Client: The target is a zinc-finger domain-containing protein from the Bacillus cereus group, possibly just one domain of it: MNAREKRIRILDLQDEYCRNCEYNTASHTYCRENCEIGEKIAKLGEEICRSQQGRKVITSKQWDSMCKQAVSLHEQGVGYTIIAKKLGCHASSLRGQLKKRGLWNGESQKEIQEKSRKKWDRLCQQAIKLKEIGLSYPEIARQLDIATKSLRDQMSRRRSK

The starting design is a 63-residue minibinder: PPSFSRFALKTFRWLGFDPEADEDDLDEDEKLLRRAYNEVVEIIERNGSVTFDQFMSVMRQYL

Co-folded model of the target and the binder:
């Protein structure tokens, strides 16, 4: 699990087990020492903190492995910001490490944004046609293999007068 | 001044929130966590407290 997934897991555990707990206002130390769920949450929190510190003390060998994974994911079409999230590091650090190894094959942030805009222009044009046939936004999103919220936001940005 | 719920403080500590972090050093998830923190603070300032349900609703919106 990456840090984001661990944060979501902590919230899920709290929602399920801590909502009605008489100790929900107790210290984090009390919950760690006196509750099986509190111990599990505390372990997840420690892993998040180590991951944040580990981004500052990642070894050259670990970076070699991470950069190989980044190159592979980027060749599959995954953007470097998403790759950095998957690897548990800062995007700027990943960029610097890739550049040190001569592996940086990234488009500028402007180029990435323009490519994304062009992709959404095409998807929204397809969505307009499907809407004219009578499909709902959820049906359109499912057919285009995109999130309904993303489609709604992008269509809203392109609304004509 | 509103009292910050011990539950909310405990949770943000477990989530790795750093109130002193420079925004330029935060990834997108950490930025969302900061936005969630700021919204919880706003609720406390306006209402004097935050409920478990209000807190979870904010957290689910951002995370």
């Amino acid at each position: 699990m990456n840090a984001r997934e661990k944060r979501i897991r902590i919230l899920d555990l709290q929602d399920e087990y801590c909502r009605n707990c008489e100790y929900n206002t107790a210290s984090h130390t009390y919950c760690r020492e006196n509750c099986e769920i509190g111990e599990k949450i505390a372990k997840l929190g420690e892993e998040i903190c180590r991951s944040q510190q580990g981004r500052k003390v990642i070894t050259s060998k670990q970076w070699d492995s991470m950069c190989k994974q980044a190159v592979s994911l980027h060749e599959q079409g995954v953007g470097y910001t998403i790759i950095a999230k998957k690897l548990g590091c800062h995007a700027s650090s990943l960029r610097g490490q890739l550049k040190k190894r001569g592996l940086w094959n990234g488009e500028s942030q402007k180029e990435i944004q323009e490519k994304s805009r062009k992709k959404w222009d095409r998807l929204c044009q397809q969505a307009i046609k499907l809407k004219e046939i009578g499909l709902s936004y959820p049906e359109i999103a499912r057919q285009l293999d995109i999130a309904t919220k993303s489609l709604r936001d992008q269509m809203s940005r392109r609304r004509s007068k | 001044p509103p009292s910050f719920s011990r539950f909310a403080l405990k949770t943000f500590r477990w989530l790795g929130f750093d109130p002193e972090a420079d925004e330029d050093d935060l990834d997108e998830d950490e930025k969302l966590l900061r936005r969630a923190y700021n919204e919880v603070v706003e609720i406390i300032e306006r209402n004097g407290s935050v409920t478990f349900d209000q807190f979870m609703s904010v957290m689910r919106q951002y995370l």

Where do they meet?

Consultant: The binder's three helices lie against a mostly helical site. The target offers nonpolar side chains such as Ile10, Leu11 and Ile41, exposed backbone around Asn24 and Ala26, and charged residues including Arg7, Asp15, Arg19 and Arg55. Every structure and binding effect here is a computed prediction, presumably a reasonable guess, and none is measured. Each design is built on and compared with the best so far, the incumbent.

Client: Binder Arg13 hydrogen-bonds to and rests against target His28, while binder Asp25, in a loop, has no lasting contact. Do p.Arg13Tyr and p.Asp25Gln together reduce affinity?

Consultant: No, predicted affinity increases, and both edits enter the incumbent. Tyr13 lies against target His28 without the hydrogen bond, Gln25 stays free, and binder Lys10 gains contact with target Ala26. An aromatic ring may suit the histidine, but neither edit is tested alone.

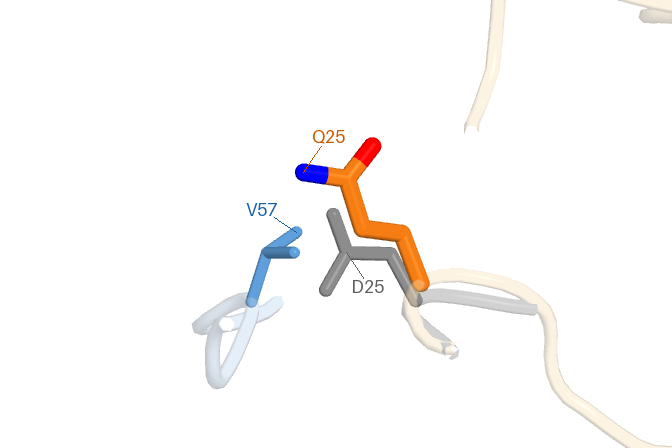
The p.Asp25Gln edit near target Val57, with the old side chain gray, the new one orange and target residues blue. Only one of the repeated predictions is pictured each time, with dashes for its possible hydrogen bonds; the description keeps to bonds found in a majority of the models.

Client: Binder Tyr13 rests on target His28, and binder Asp53 forms a salt bridge with target Arg19. Is my colleague right that p.Tyr13Lys with p.Asp53Arg binds more poorly than the incumbent?

Consultant: Yes, the prediction agrees. Lys13 still reaches the histidine, but Arg53 finds no partner. Replacing an attraction to target Arg19 with a like charge plausibly hurts, though losing the ring may contribute.

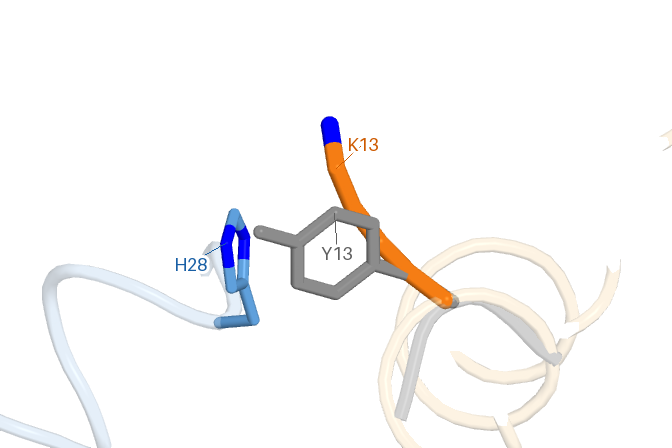
The p.Tyr13Lys edit beside target His28.

Client: Binder Arg6 leans on target Thr25. Describe the predicted binding consequence of p.Arg6Asn.

Consultant: None. Asn6 keeps that contact and adds a hydrogen bond to the threonine's backbone, while binder Phe7 loses target Gln14. Gains and losses may cancel, and the incumbent stays.

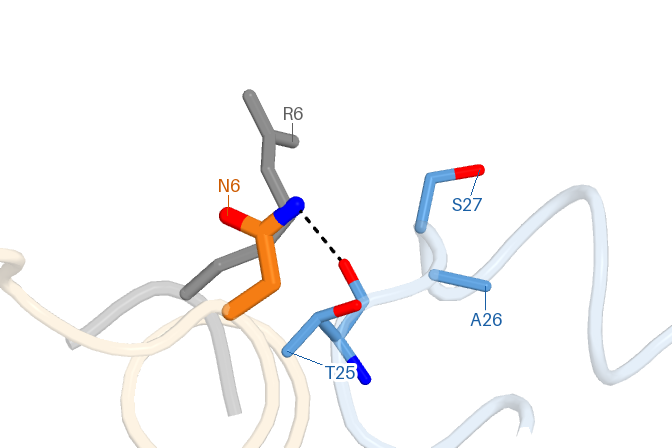
The p.Arg6Asn edit with target Thr25, Ala26 and Ser27.

Client: Binder Phe7 sits against target Gln14 and Asn24, and binder Leu33 against target Arg7. Does p.Phe7Ile with p.Leu33Phe reduce affinity?

Consultant: Yes, modelled affinity falls sharply. Ile7 keeps only the asparagine, and Phe33 merely grazes the arginine. A short branched side chain probably cannot span what the ring does, and a ring may fit poorly in leucine's place. Either could be responsible.

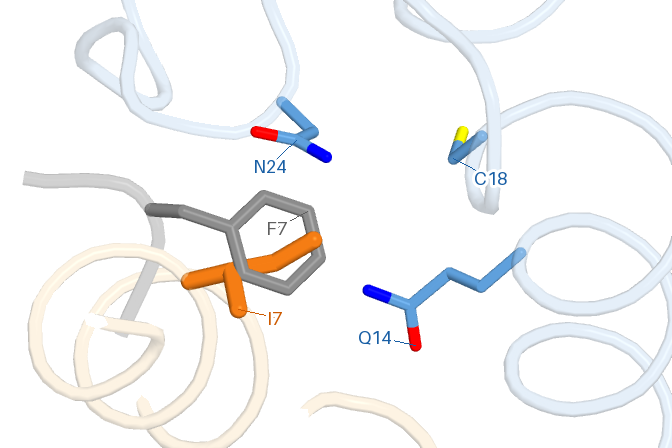
The p.Phe7Ile edit with target Gln14, Cys18 and Asn24.

Client: Binder Lys10 hydrogen-bonds to the backbone of target Asn24 and Ala26, and touches Ala26, His28 and Cys31. My colleague thinks p.Lys10Arg binds more poorly. What is your opinion?

Consultant: Your colleague is right, according to the prediction. Arg10 keeps those hydrogen bonds and adds one to target Tyr23's backbone, so the contacts don't explain the decline. Perhaps lysine's compact tip suits this loop better than a broad guanidinium group.

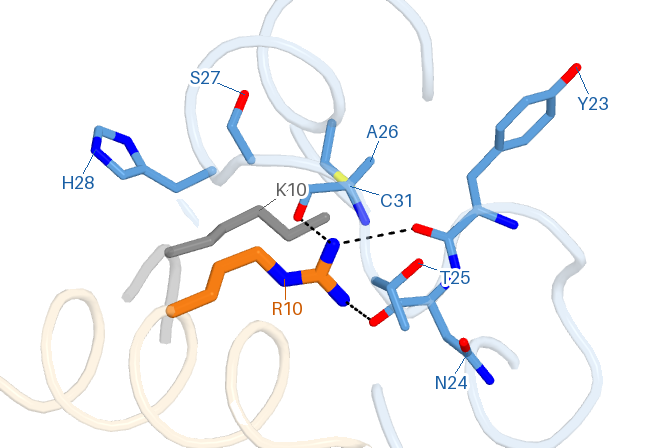
The p.Lys10Arg edit with target Tyr23 through His28, and Cys31.

Client: Binder Leu15 touches target Arg7 and Ile10, and its backbone hydrogen-bonds to that arginine. What is predicted for p.Leu15Ala?

Consultant: Unchanged. Ala15 keeps both interactions with the arginine, and binder Trp14 takes over contact with target Ile10, which may make leucine's bulk dispensable. The incumbent keeps leucine.

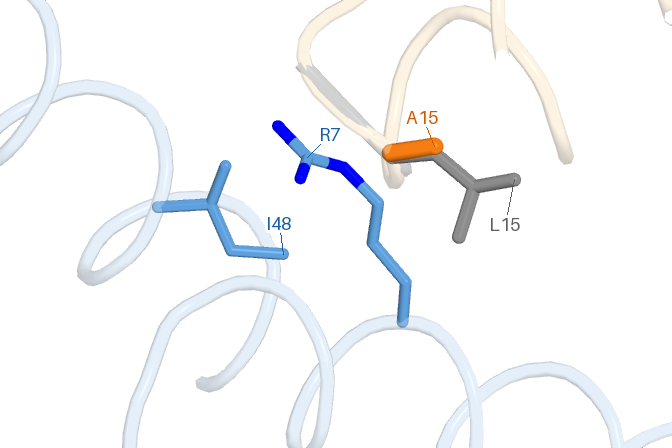
The p.Leu15Ala edit with target Arg7 and Ile48.

Client: Binder Tyr13 contacts target His28, and binder Asp29 contacts target Arg4. Does p.Tyr13Trp with p.Asp29Glu reduce affinity?

Consultant: Yes, computed affinity decreases. Both larger residues keep their partners, while binder Lys10 trades contact with target Ala26 for a hydrogen bond to target Tyr23's backbone. These changes offer no clear explanation.

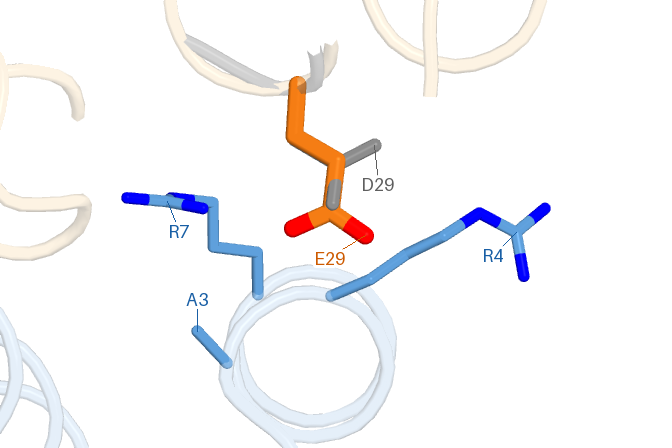
The p.Asp29Glu edit with target Ala3, Arg4 and Arg7.

Client: Binder Thr11 both hydrogen-bonds to and nestles against target Gln14, and binder Asp53 pairs with target Arg19. Does p.Thr11Gln with p.Asp53Tyr bind more poorly, as my colleague believes?

Consultant: Yes, weaker binding is expected. Gln11 keeps the hydrogen bond but loses the close fit, and Tyr53 only brushes the arginine. Another decline accompanying loss of this salt bridge suggests it matters, though each case includes a second edit.

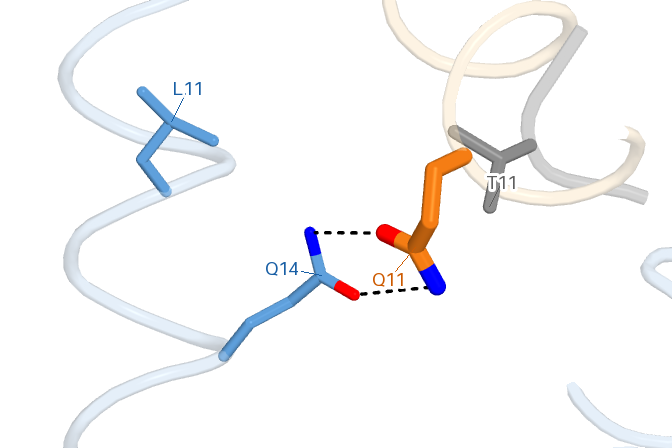
The p.Thr11Gln edit with target Leu11 and Gln14.

Client: Binder Phe52 covers target Asp15, Cys18 and Arg19. Give me a verdict on the predicted effect of p.Phe52Gln.

Consultant: Neutral. The new glutamine hydrogen-bonds to target Asn24 and the backbone of target Arg19, while binder Phe7 picks up target Cys18. Polar bonds apparently compensate for the ring on this largely polar patch. The edit is not kept.

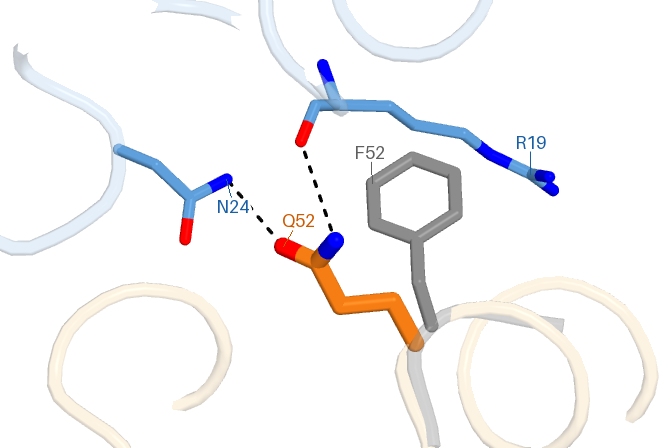
The p.Phe52Gln edit with target Arg19 and Asn24.

Client: Binder Phe7 meets target Gln14 and Asn24, and binder Leu15 meets target Arg7 and Ile10. Does p.Phe7Met with p.Leu15Lys reduce affinity?

Consultant: Yes, predicted affinity drops steeply. The binder shifts, and Met7 retains only a faint touch on the asparagine. Lys15 keeps leucine's contacts but brings positive charge beside an arginine and a nonpolar isoleucine. Both the missing ring and the charge are plausible causes.

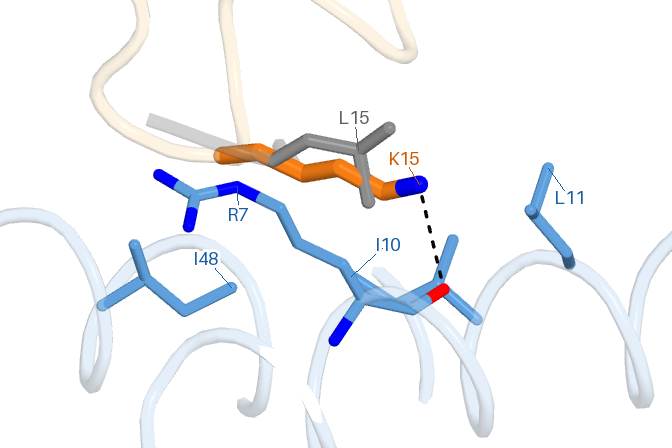
The p.Leu15Lys edit with target Arg7, Ile10, Leu11 and Ile48.

Client: Binder Leu15 again, against target Arg7 and Ile10: is my colleague right to expect poorer binding from p.Leu15Glu?

Consultant: Yes, far poorer in the prediction. Glu15 keeps the backbone hydrogen bond and touches the arginine, but forms no salt bridge and loses the isoleucine, and the binder moves. Since alanine also loses that contact harmlessly, the likely problem is placing a charge in nonpolar surroundings.

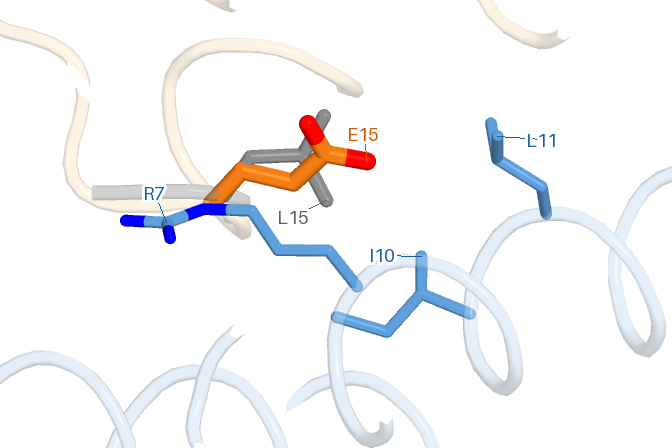
The p.Leu15Glu edit with target Arg7, Ile10 and Leu11.

Client: Binder Asp29 touches target Arg4, while binder Glu30 hydrogen-bonds to target Gln52 and forms a salt bridge with target Arg55. A verdict on the predicted effect of p.Asp29Trp with p.Glu30Arg?

Consultant: Decline. It is a large one. Trp29 turns to target Arg7, which loses its hydrogen bond to binder Leu15, and Arg30 gives up both of glutamate's polar bonds. Removing two acids from this arginine-rich region probably costs attraction, and tryptophan may also crowd it.

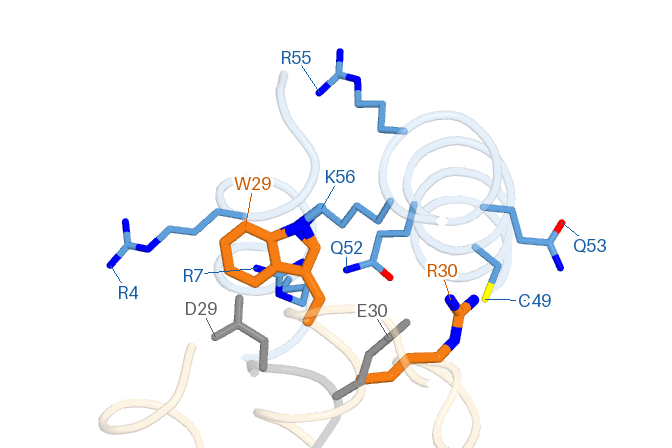
The p.Asp29Trp and p.Glu30Arg edits with target Arg4, Arg7, Cys49, Gln52, Gln53, Arg55 and Lys56.

Client: Binder Leu15 lies against target Arg7 and Ile10, whereas binder Asp27, in a loop, has no regular partner. Does p.Leu15Asp with p.Asp27Tyr reduce affinity?

Consultant: Yes, modelled affinity is much lower. The binder repositions, Asp15 leaves both partners and just skims target Gly45 and Cys49, and Tyr27 reaches target His90, outside the site. This fits a dislike of charge at binder position 15, although the tyrosine may share the blame.

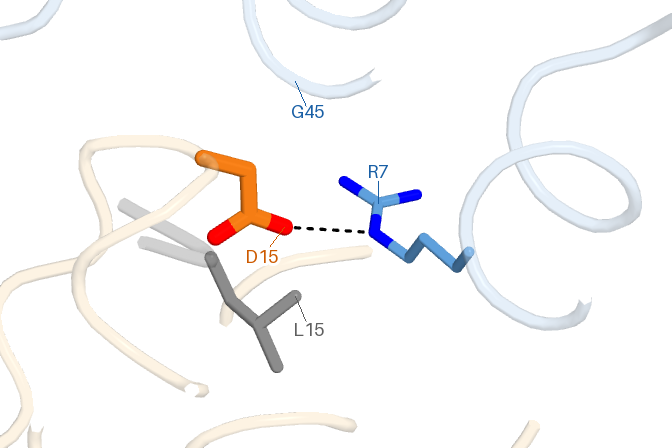
The p.Leu15Asp edit with target Arg7 and Gly45.

Client: Binder Thr11 hydrogen-bonds to target Gln14, and the backbone of binder Gly16 to target Gln52. My colleague suspects p.Thr11Asp with p.Gly16Ser binds more poorly. Do you agree?

Consultant: Yes, the predicted loss is large. Asp11 has no stable contact, and Ser16 hydrogen-bonds to target Arg7 instead, while still touching the glutamine. The binder shifts, and its Trp14 leaves target His28 and Cys31. Glycine may allow a turn after the first helix that serine resists, but the edits cannot be separated.

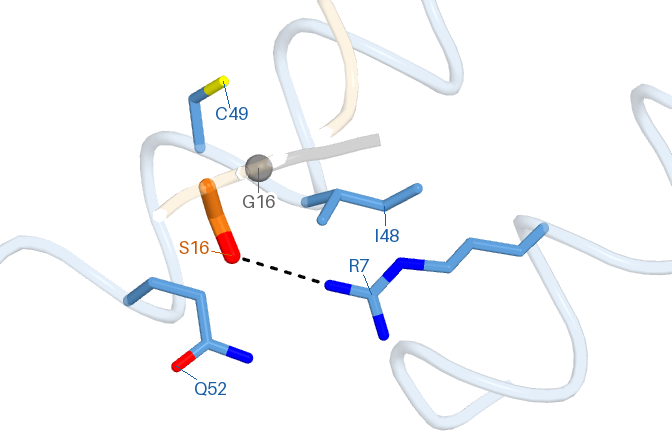
The p.Gly16Ser edit with target Arg7, Ile48, Cys49 and Gln52.

Client: Binder Arg6 touches target Thr25, and binder Phe52 touches target Asp15, Cys18 and Arg19. What is predicted for p.Arg6Glu with p.Phe52Tyr?

Consultant: Decline. Glu6 keeps the threonine, but Tyr52 holds only the arginine, and the binding position changes. Both sites accept an amide side chain, so the trouble may lie specifically with the negative charge or the enlarged ring.

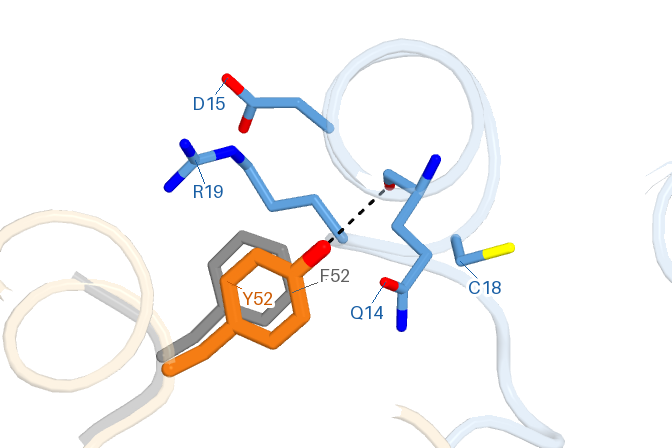
The p.Phe52Tyr edit with target Gln14, Asp15, Cys18 and Arg19.

Client: The binder's last residue, Leu63, rests on target Leu11, and its backbone hydrogen-bonds to target Arg4. Does p.Leu63Ala reduce affinity?

Consultant: Yes, computed affinity decreases. Ala63 loses the hydrogen bond and makes only glancing contact with target Arg4, Ile8 and Leu11. Leucine's nonpolar bulk probably holds the end of the chain in place.

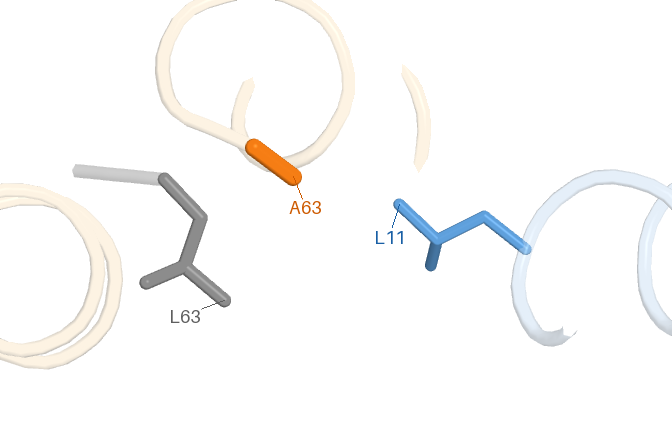
The p.Leu63Ala edit beside target Leu11.

Client: Neither binder Pro1, at the chain's start, nor binder Leu9, in the first helix, has a persistent target contact. Is my colleague right that p.Pro1Ser with p.Leu9Ala binds more poorly?

Consultant: No, it is predicted to bind more strongly, and both edits join the incumbent. Neither new residue engages the target, so contacts don't explain the gain. An effect on the binder's own fold is possible, as alanine favors helices.

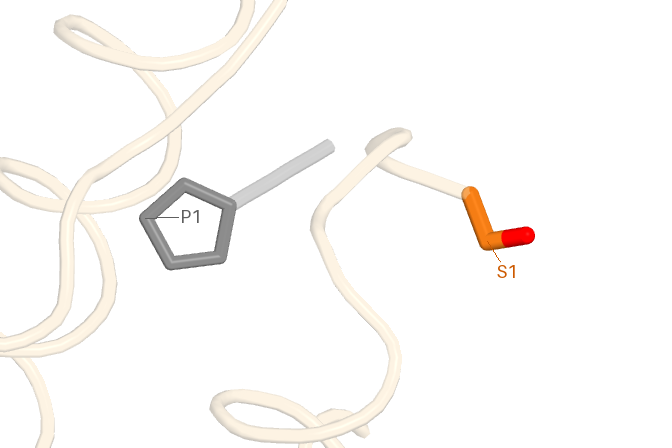
The p.Pro1Ser edit, with no target residue near enough to draw.

Client: Binder Ser3, in the opening loop, also lacks a regular partner. Describe the predicted consequence of p.Ser3Asp.

Consultant: Improvement. The edit is kept. Asp3 only brushes target Thr25, but binder Phe4 now meets target Asn24, and binder Phe7 takes over target Cys18 from binder Phe52. Aspartate often stabilizes the start of a helix, which may help seat these rings.

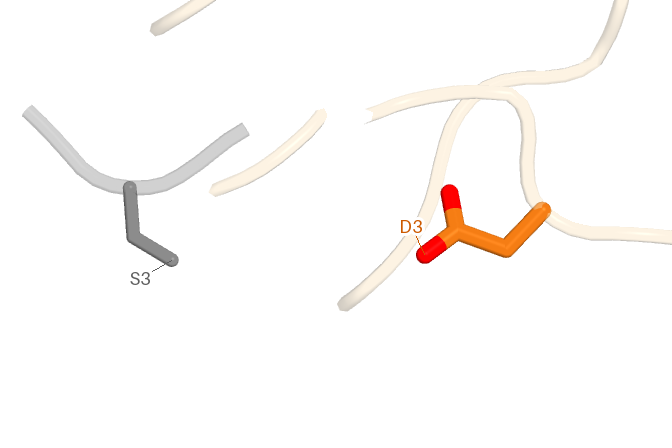
The p.Ser3Asp edit, with no target residue close enough to show.

Client: Which design is best overall?

Consultant: This last one, carrying p.Pro1Ser, p.Ser3Asp, p.Leu9Ala, p.Arg13Tyr and p.Asp25Gln. Its interface is modelled with confidence, and its predicted binding is far better than the starting design's: SPDFSRFAAKTFYWLGFDPEADEDQLDEDEKLLRRAYNEVVEIIERNGSVTFDQFMSVMRQYL

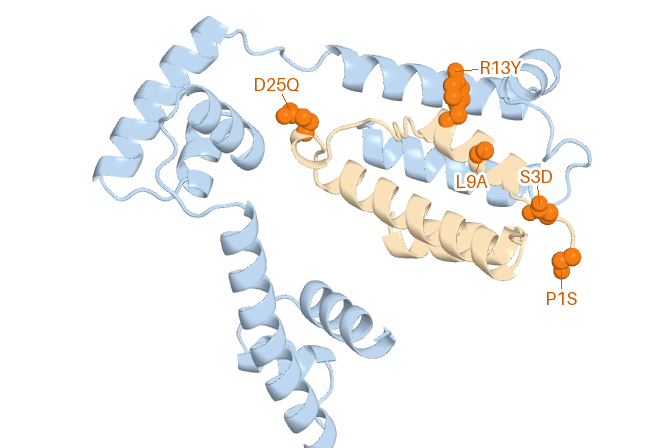
The final complex, with the target pale blue, the binder pale orange and side chains that differ from the start as orange spheres.

Client: What does this target want from a binder?

Consultant: The predictions favor preserving the central contacts and refining their surroundings. In the binder's first helix, that means a ring at Phe7 for target Gln14, Cys18 and Asn24, Lys10 for the target's loop backbone, and small, polar Thr11 for target Gln14. Binder Tyr13 and Trp14 cover target His28, and position 15 suits an uncharged residue, leucine or alanine, followed by Gly16.

Elsewhere they favor binder acids facing target arginines: Asp29 by Arg4, Glu30 by Arg55 and Asp53 by Arg19. Binder Leu33 rests on target Arg7, and binder Leu63 supplies nonpolar bulk against target Leu11. Binder Met56, Met59 and Arg60 also surround that leucine, with Arg60 pairing with target Asp12 and Asp15, but these, like Trp14, are never varied. Binder position 6 tolerates asparagine, position 52 tolerates glutamine, and position 3 prefers aspartate to serine.

On the binder, the predictions argue against charge at position 15, arginine at 10 and alanine at 63. Less certainly, because those edits come in pairs, they discourage replacing Phe7, Thr11, Gly16 or the acids that face arginines. An added hydrogen bond alone is no assurance of better predicted binding.